Refining a nanobody against precorrin-2 dehydrogenase

The starting design was a 112-residue nanobody set against precorrin-2 dehydrogenase from Acetivibrio. All structures and binding outcomes described here were computed, and none was measured. Residues are numbered sequentially along each chain, not by an antibody scheme.

Target sequence: MLVVGGGKIATRRILTLTNFEFEITVVAPNITNEIQQLADDGLVTHIQREFRNEDLDGKFLVVAATDKREINKYIGEKAKELGAYVSVADVKEECNFYFPAVIVKDEIVVGVTGDGKSHKKVKEISNKIRKVLKHENQSGQP

Starting nanobody: EVQLVESGGGLVQAGGSLRLSCVASGIEGFSDYTAWYRQPPGNERDWVATIALRTTLYADSVKGRFTVSRDNAKNTLYLQMNSLEPEDTATYYCWDDGEEIWGQGTLVTVSS

A model of the two together, with the target as the first chain:
């Protein structure tokens, strides 16, 4: 999968994605310390340059998370033309994929989405689910 | 609203250890993406460590000496600091991504 951008929003997306078995490529001239550390640890591939159309080739999922509106819009449009799922960080209407809140418990993964809306409600529901999963562990059943 | 309160700072000799705590109060507690930062006297705030879901990351300067962890049942983020050096002297802050909030900090002073 492809992430274009290396700022705070890109970092948030990448940290979520590292909990899955994706091959993550990050294209950005500058990246945060967290993305750099992920790259040093071999968990992502960082390409230090500006985005190029060829970066979209063979990508199933694309995240446009640059600080430039026009670049994010262009990536969103091009990725959709190629049949990819796309998340555009600053405009939900340009997305055809929405990042869920992710809850991980052992081998189980729970995703919670408000379909691009209701961020606070998603957070509340996610916290309730986390509490339920904690209580299962505290049951003491072998 | 979530509030973050750091504790466990103090004066320690070089080579010593400290364990910092950050307690999240409020209904919702910590989000899944939390971090420790530090601000050395007269300097900018620097990233120290991040814990996000199952992923932990460390700045090169602390890797192998510091360990970040969480206790979700207690809404507490920890930073275990071993083999402390005078360069680790700073005010340590915890940060939570959910509301993008900071604690007030706890001062760590490492003497030679």
């Amino acid at each position: 999968m492809l992430v274009v951008g290396g700022g705070k929003i890109a970092t948030r997306r990448i940290l979520t994605l590292t909990n899955f078995e994706f091959e993550i490529t990050v294209v950005a001239p500058n990246i945060t310390n967290e993305i750099q550390q992920l790259a040093d640890d071999g968990l992502v591939t960082h390409i230090q340059r500006e985005f190029r159309n060829e970066d979209l080739d063979g990508k199933f999922l694309v995240v446009a998370a640059t600080d430039k509106r026009e670049i994010n819009k262009y990536i969103g449009e091009k990725a959709k033309e190629l049949g990819a799922y796309v998340s555009v960080a600053d405009v939900k209407e340009e997305c055809n994929f929405y990042f869920p809140a992710v809850i991980v418990k052992d081998e189980i993964v729970v995703g919670v989405t408000g379909d691009g809306k209701s961020h606070k409600k998603v957070k509340e529901i996610s916290n309730k689910i986390r509490k339920v999963l904690k209580h299962e562990n505290q049951s003491g059943q072998p | 609203e979530v509030q973050l309160v750091e504790s466990g700072g103090g004066l320690v000799q070089a080579g010593g250890s400290l364990r910092l705590s950050c307690v999240a109060s409020g209904i919702e507690g910590f989000s899944d993406y939390t971090a420790w930062y530090r601000q050395p006297p007269g300097n900018e705030r620097d990233w120290v460590a991040t814990i996000a879901l199952r992923t932990t990351l460390y700045a090169d300067s602390v890797k192998g000496r510091f360990t970040v962890s969480r206790d979700n049942a207690k809404n507490t983020l920890y930073l275990q600091m071993n083999s402390l050096e005078p360069e680790d002297t700073a005010t340590y802050y915890c940060w939570d991504d959910g509301e993008e909030i900071w604690g007030q900090g706890t001062l760590v002073t490492v003497s030679s």

The nanobody lay across several target helices and a short strand. In CDR1, Y33 rested on target R12 and L15, while D32 formed a salt bridge with target R130. In CDR2, A52, L53 and R54 covered target L15, N19, V102 and V104, and L57 lay against target E34, Q37 and L38. Binder Y33 and T50 both hydrogen-bonded to that E34. The acidic CDR3 paired D97 and E100 with target R12, and E99 with target K123. Each candidate was made from the running best, initially this design, and compared with it. Replacements always refer to the binder.

Grafting G98→Q onto CDR3 loosened the predicted grip on the target. Glutamine only brushed target K123, as glycine had. Elsewhere, binder Y33 traded its hydrogen bond to target E34 for one to T16, and binder E100 lost its salt bridge. Glycine may have allowed a loop shape that supported those contacts, and it was retained.

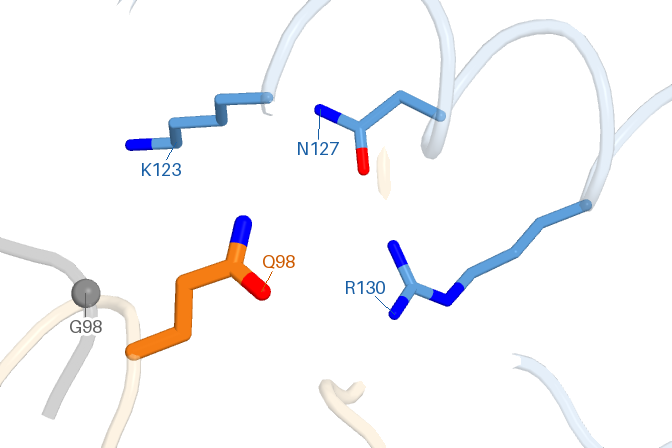
G98→Q beside target K123, N127 and R130, with the old side chain gray, the new one orange and target residues blue. Here and below, any dashes link polar atoms that lie close in one sampled model; the text counts only contacts that most of the models share.

Predicted affinity following I27→V in CDR1 and E100→D in CDR3 turned out higher. Valine gave up a marginal contact with target K131, while the shorter acid at position 100 switched its salt bridge from target R12 to K8. Since binder D97 already engaged R12, spreading the acids over both basic residues may have helped, although neither replacement was tested alone. This candidate became the running best.

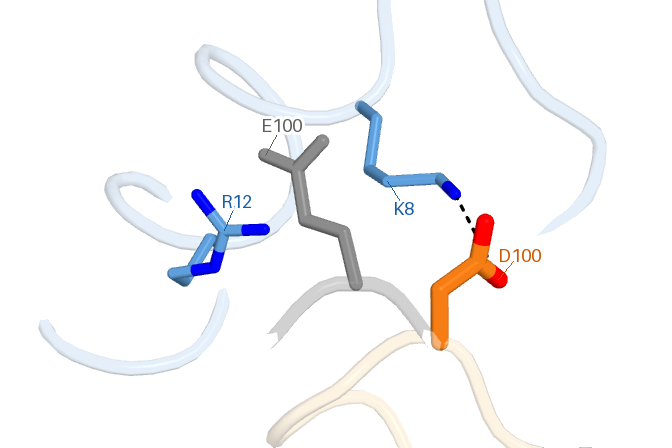
E100→D with target K8 and R12.

In the variant combining D32→W in CDR1 with L53→E, R54→F and L57→N in CDR2, the modelled interaction was greatly weakened. No reliable pose emerged, so the new contacts were unknown. The candidate had removed the acid facing target R130 and put polar groups in place of leucines that covered target V102, V104 and L38. Any of these changes could have been costly, and all were discarded.

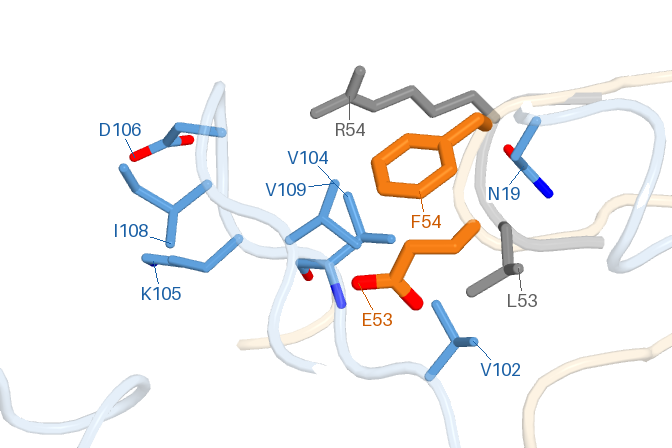
R54→F and L53→E, overlaid on the earlier design's pose, near target N19, V102 and V104.

Introducing Y33→Q in CDR1 and Y58→F in CDR2 reduced the predicted hold on the target. Tyrosine 33 had packed against target T11, L15 and E34 and hydrogen-bonded to E34. Glutamine reached R12 and L15 but lacked that bond. Position 58 grazed target Q37 with either ring, making the loss of the aromatic at 33 the likelier cause. The pair was dropped.

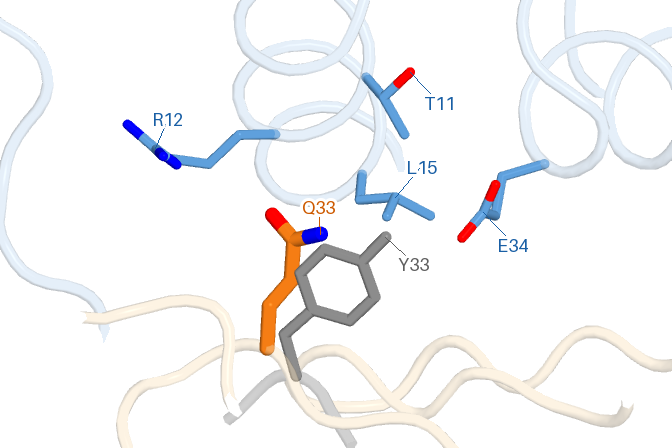
Y33→Q among target T11, R12, L15 and E34.

Affinity after R54→N in CDR2 and W95→R in CDR3 was predicted to be lower. Position 54 stopped packing on target V104, though its backbone hydrogen-bonded to target N19. Tryptophan 95 had lain against target K8, where arginine now brought a like charge. Binder D97 also lost its salt bridge to R12, and Y33 its bond to E34. Repulsion plausibly contributed, and neither replacement was kept.

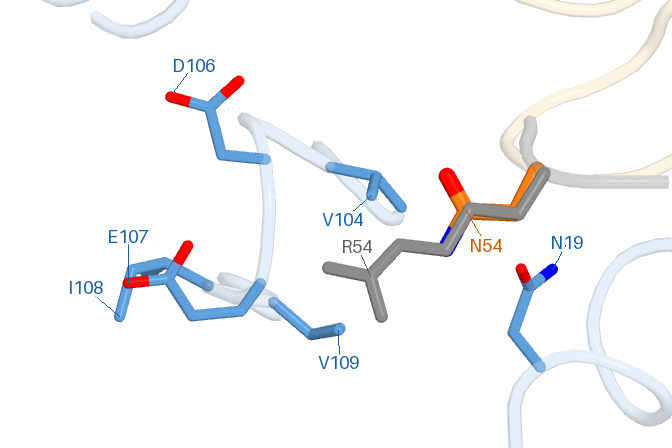
R54→N with target N19, V104 and D106.

In the S31→D variant, the computed interaction was weakened. This CDR1 serine had no lasting contact, whereas aspartate formed a salt bridge with target R12. The contacts did not explain the decline, but they showed that an added charge pair need not improve a design. The running best stood.

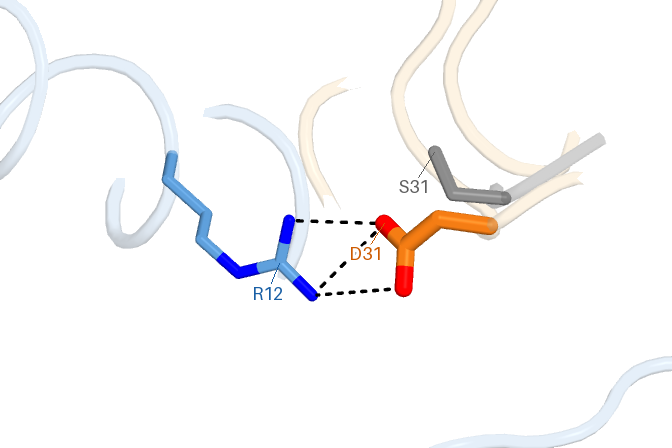
S31→D beside target R12.

Grafting G29→L and D32→G onto CDR1 loosened the predicted grip. Position 29 stayed clear of the target, and glycine at 32 gave up the salt bridge to target R130. Binder Y33 also lost its packing on target T11 and its bond to E34. A new bridge from binder E99 to target K123 apparently could not compensate, and the candidate was set aside.

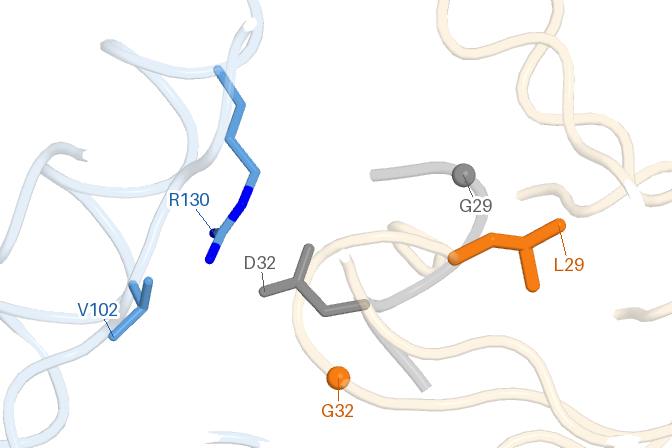
D32→G and G29→L, with target V102 and R130.

Predicted affinity following D32→N in CDR1, T50→I and Y58→V in CDR2, and D97→S in CDR3 turned out far lower. The complex could not be modelled with confidence. The acids that had paired with target R130 and R12 were now neutral, and isoleucine lacked the hydroxyl that threonine had offered to target E34. Position 58 had been peripheral, so the combined polar losses seemed the more probable cause. Nothing was carried forward.

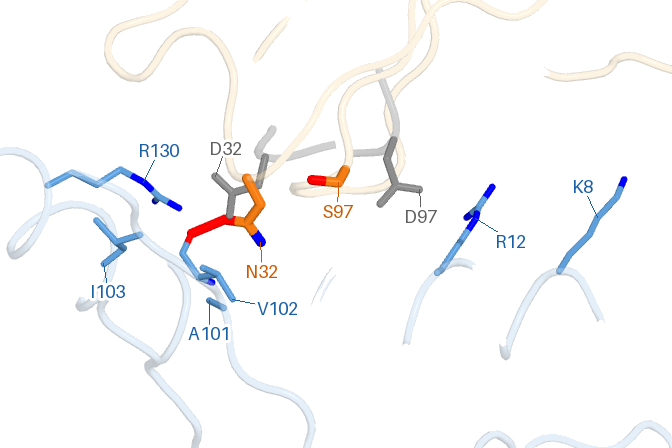
D32→N and D97→S near target K8, R12 and R130.

With E28→G in CDR1, T55→N and L57→K in CDR2, and D97→A in CDR3, the computed interaction was much weaker, and the pose was uncertain. Binder E28 had rested on target K123, T55 had hydrogen-bonded to T18, and D97 had paired with R12. Lysine also put a charge where leucine had packed against target E34, Q37 and L38. The individual costs could not be separated, and the candidate was abandoned.

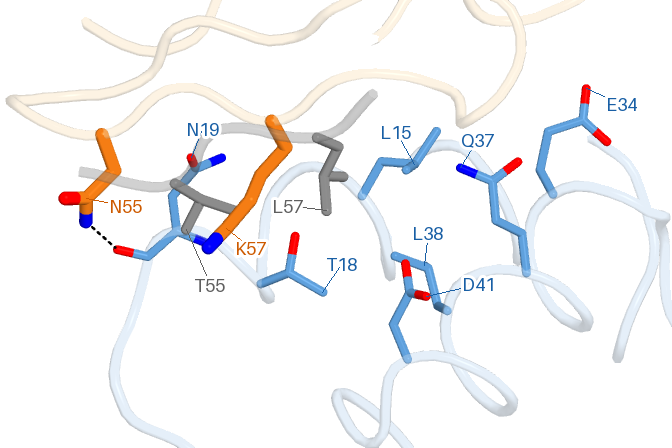
L57→K and T55→N with target T18, E34, Q37 and L38.

Placing L53→I in CDR2 left the predicted grip essentially unchanged. Isoleucine covered target N19, V102 and V104 just as leucine had, suggesting that this largely hydrophobic patch tolerated either branching pattern. Binder R54 gained a hydrogen bond to the backbone of N19 without evident benefit. Leucine stayed.

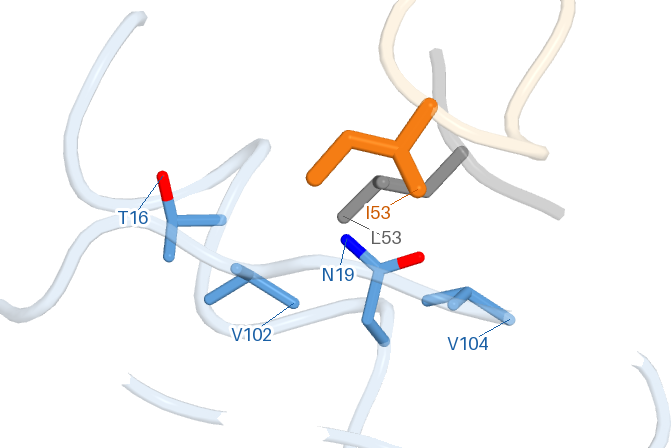
L53→I against target T16, N19, V102 and V104.

Predicted affinity following E28→K in CDR1 was about the same. Glutamate had packed on target K123, and lysine placed a like charge near it, while binder R54 gained hydrogen bonds to target N19. Either these effects offset each other or the charge at 28 mattered little in this pose. The replacement was not adopted.

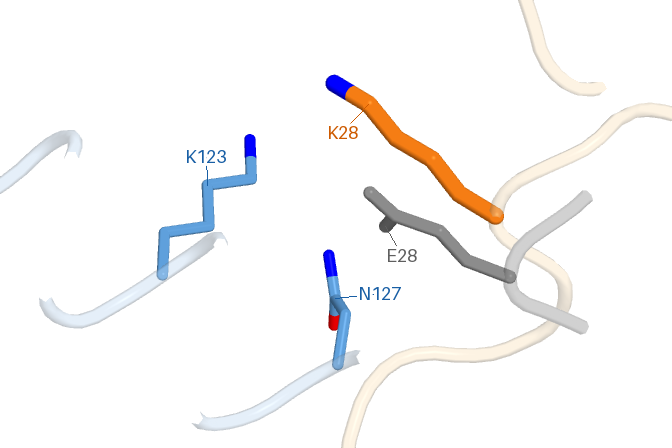
E28→K near target K123 and N127.

In the Y33→W variant, the modelled interaction was strengthened. Tryptophan preserved this CDR1 position's packing on target T11, L15 and E34, kept a hydrogen bond to E34, and extended to K8 and R12. The indole probably suited the site because it offered a broader face while retaining a hydrogen-bond donor. Binder R54 again bonded to the backbone of target N19, but that had also happened in candidates that gained nothing. This became the running best.

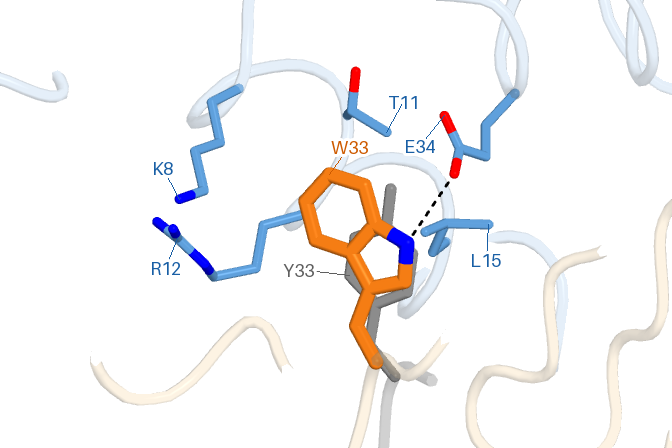
Y33→W among target K8, T11, R12, L15 and E34.

Grafting A52→R onto CDR2 sharply loosened the predicted grip. Arginine still touched target L15 and added a hydrogen bond to T16. However, framework W47 lost a hydrogen bond to target E34, and binder R54 lost its bond to the backbone of N19. A long, charged side chain probably crowded a site that alanine fitted closely, so alanine remained.

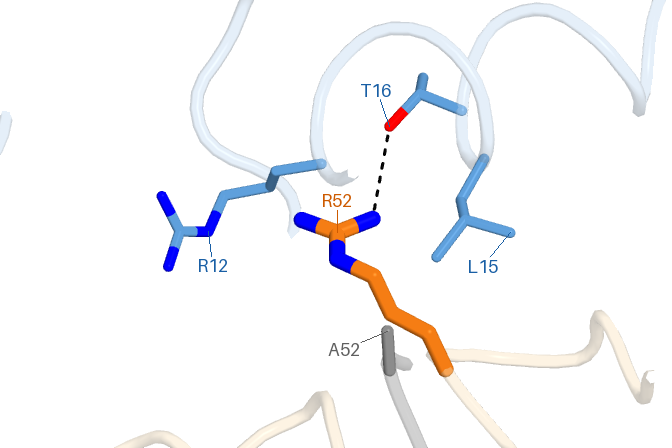
A52→R with target R12, L15 and T16.

Affinity following A52→G, R54→Y and L57→M in CDR2, together with D97→T in CDR3, was predicted to be far lower. No dependable pose was obtained. Gone were the methyl group against target L15, the arginine at N19 and V104, the branched leucine at L38, and an acid that had bridged target K8 and R12. No single replacement could be blamed, and none was kept.

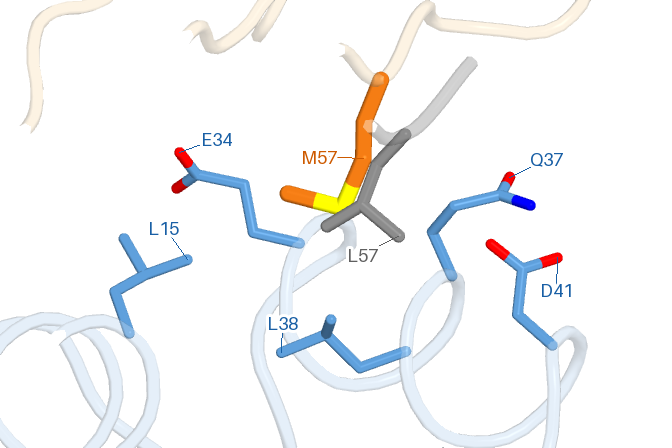
L57→M beside target L15, E34, Q37 and L38.

In the variant carrying D32→S in CDR1, L53→N and R54→Y in CDR2, and D100→V in CDR3, the computed interaction was greatly weakened. Serine and valine forfeited the salt bridges to target R130 and K8. Asparagine touched target N19 but no longer covered V102 and V104. Tyrosine still packed on V104 but lost the hydrogen bonds to N19, and binder T55 let go of target T18. Charge pairing and hydrophobic cover had both diminished, and the running best was retained.

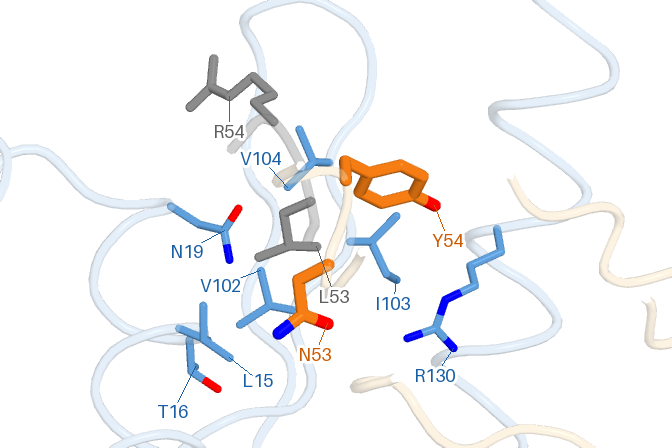
R54→Y and L53→N near target N19, V102 and V104.

Adding G29→L and S31→D in CDR1, with L53→Y and Y58→F in CDR2, improved the predicted grip. Tyrosine 53 kept leucine's contacts with target N19, V102 and V104, extended to L15 and T16, and hydrogen-bonded to T16. Aspartate 31, previously a serine without steady contacts, bonded to the backbone of target V104 and took over the R130 salt bridge from binder D32. Leucine 29 made no lasting contact, and position 58 still only skimmed target Q37.

CDR1 appeared to have resettled, since binder F30 now packed on target K105 and R130, and binder E28 had switched from pairing with K123 to K134. S31→D alone had met R12 and lowered predicted affinity, so its role seemed to depend on its neighbors. Although no one replacement could be credited, all four entered the new running best.

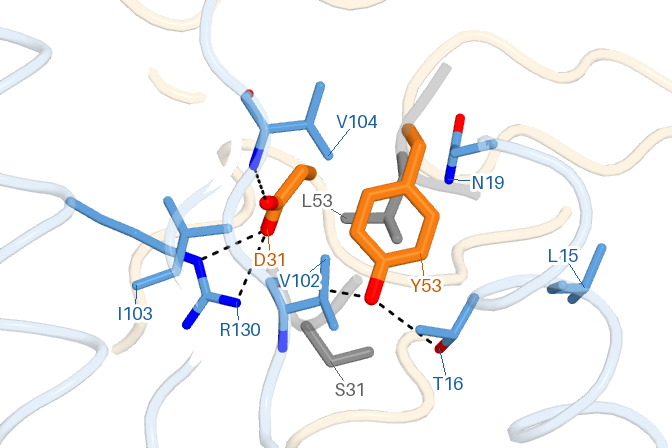
L53→Y and S31→D with target L15, T16, N19, V102, V104 and R130.

Predicted affinity following Y53→D, R54→L and L57→R in CDR2, plus D100→T in CDR3, turned out far lower, with no trustworthy pose. Charged residues had replaced the ring over target L15, V102 and V104 and the leucine at L38, probably a poor match for those nonpolar surfaces. The new side chains also could not reproduce binder R54's hydrogen bond to the backbone of target D106 or binder D100's salt bridge to K8. The candidate was discarded.

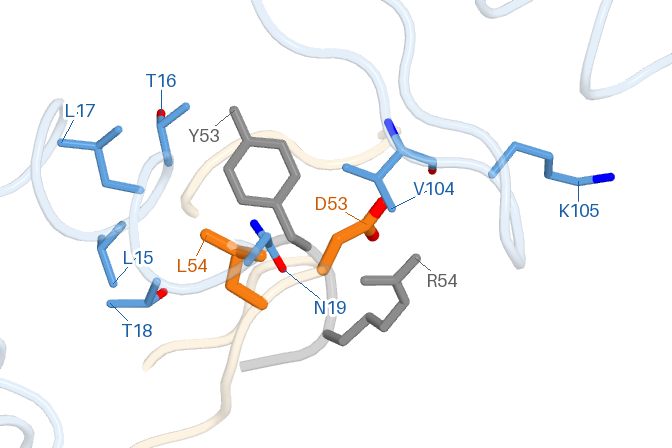
Y53→D and R54→L, overlaid on the earlier design's pose, near target L15, T16, N19 and V104.

In the variant with W33→Q in CDR1 and F58→Y in CDR2, the modelled interaction was much weaker. Of tryptophan's contacts with target K8, T11, R12, L15 and E34, glutamine kept only L15, and binder Y53 lost its hydrogen bond to T16. Position 58 remained marginal. Glutamine at 33 had now accompanied a decline whichever way 58 was changed, which pointed to the missing ring. Neither replacement was kept.

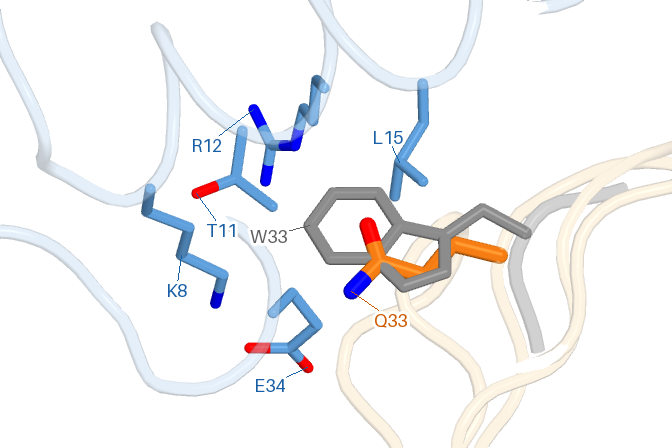
W33→Q among target K8, T11, R12, L15 and E34.

The best design overall therefore carried I27→V, G29→L, S31→D, Y33→W, L53→Y, Y58→F and E100→D. Its predicted binding was far stronger than that of the starting design, and its interface was modelled with confidence.

Final nanobody: EVQLVESGGGLVQAGGSLRLSCVASGVELFDDWTAWYRQPPGNERDWVATIAYRTTLFADSVKGRFTVSRDNAKNTLYLQMNSLEPEDTATYYCWDDGEDIWGQGTLVTVSS

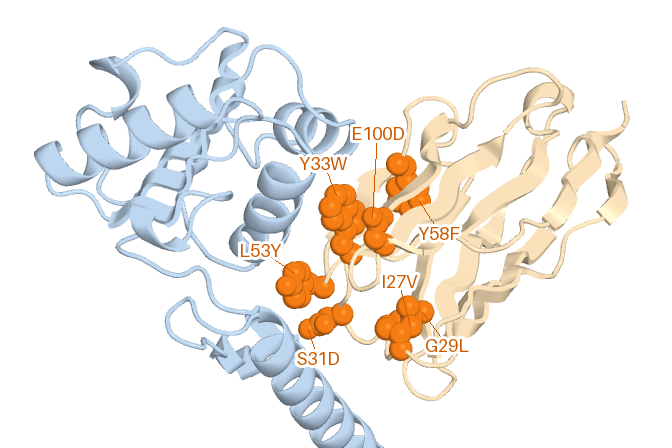
The whole final complex, with the target pale blue, the binder pale orange and side chains that differ from the start as orange spheres.

The predictions favored a binder with a broad aromatic, hydrogen-bonding side chain at position 33, best supplied by tryptophan, spanning target K8 to L15 and reaching E34. Binder W47 and T50 also bonded to that glutamate. Position 52 suited the small alanine, and 53 suited a hydrophobic or aromatic residue over target V102 and V104, with tyrosine also reaching T16. Binder R54 at V104, L57 at L38 and W95 at K8 completed the packing, although they were only ever replaced in combinations.

Around this core, the predictions favored acids facing the target's basic residues: binder D97 at R12, D100 at K8, E99 at K123, and an aspartate at 31 or 32 for R130, depending on the arrangement of CDR1. They disfavored arginine at 52 and glutamine at 98, as well as combinations that removed the ring at 33, put polar or charged aliphatic residues at 53 or 57, set a positive charge beside target K8, or stripped away the paired acids.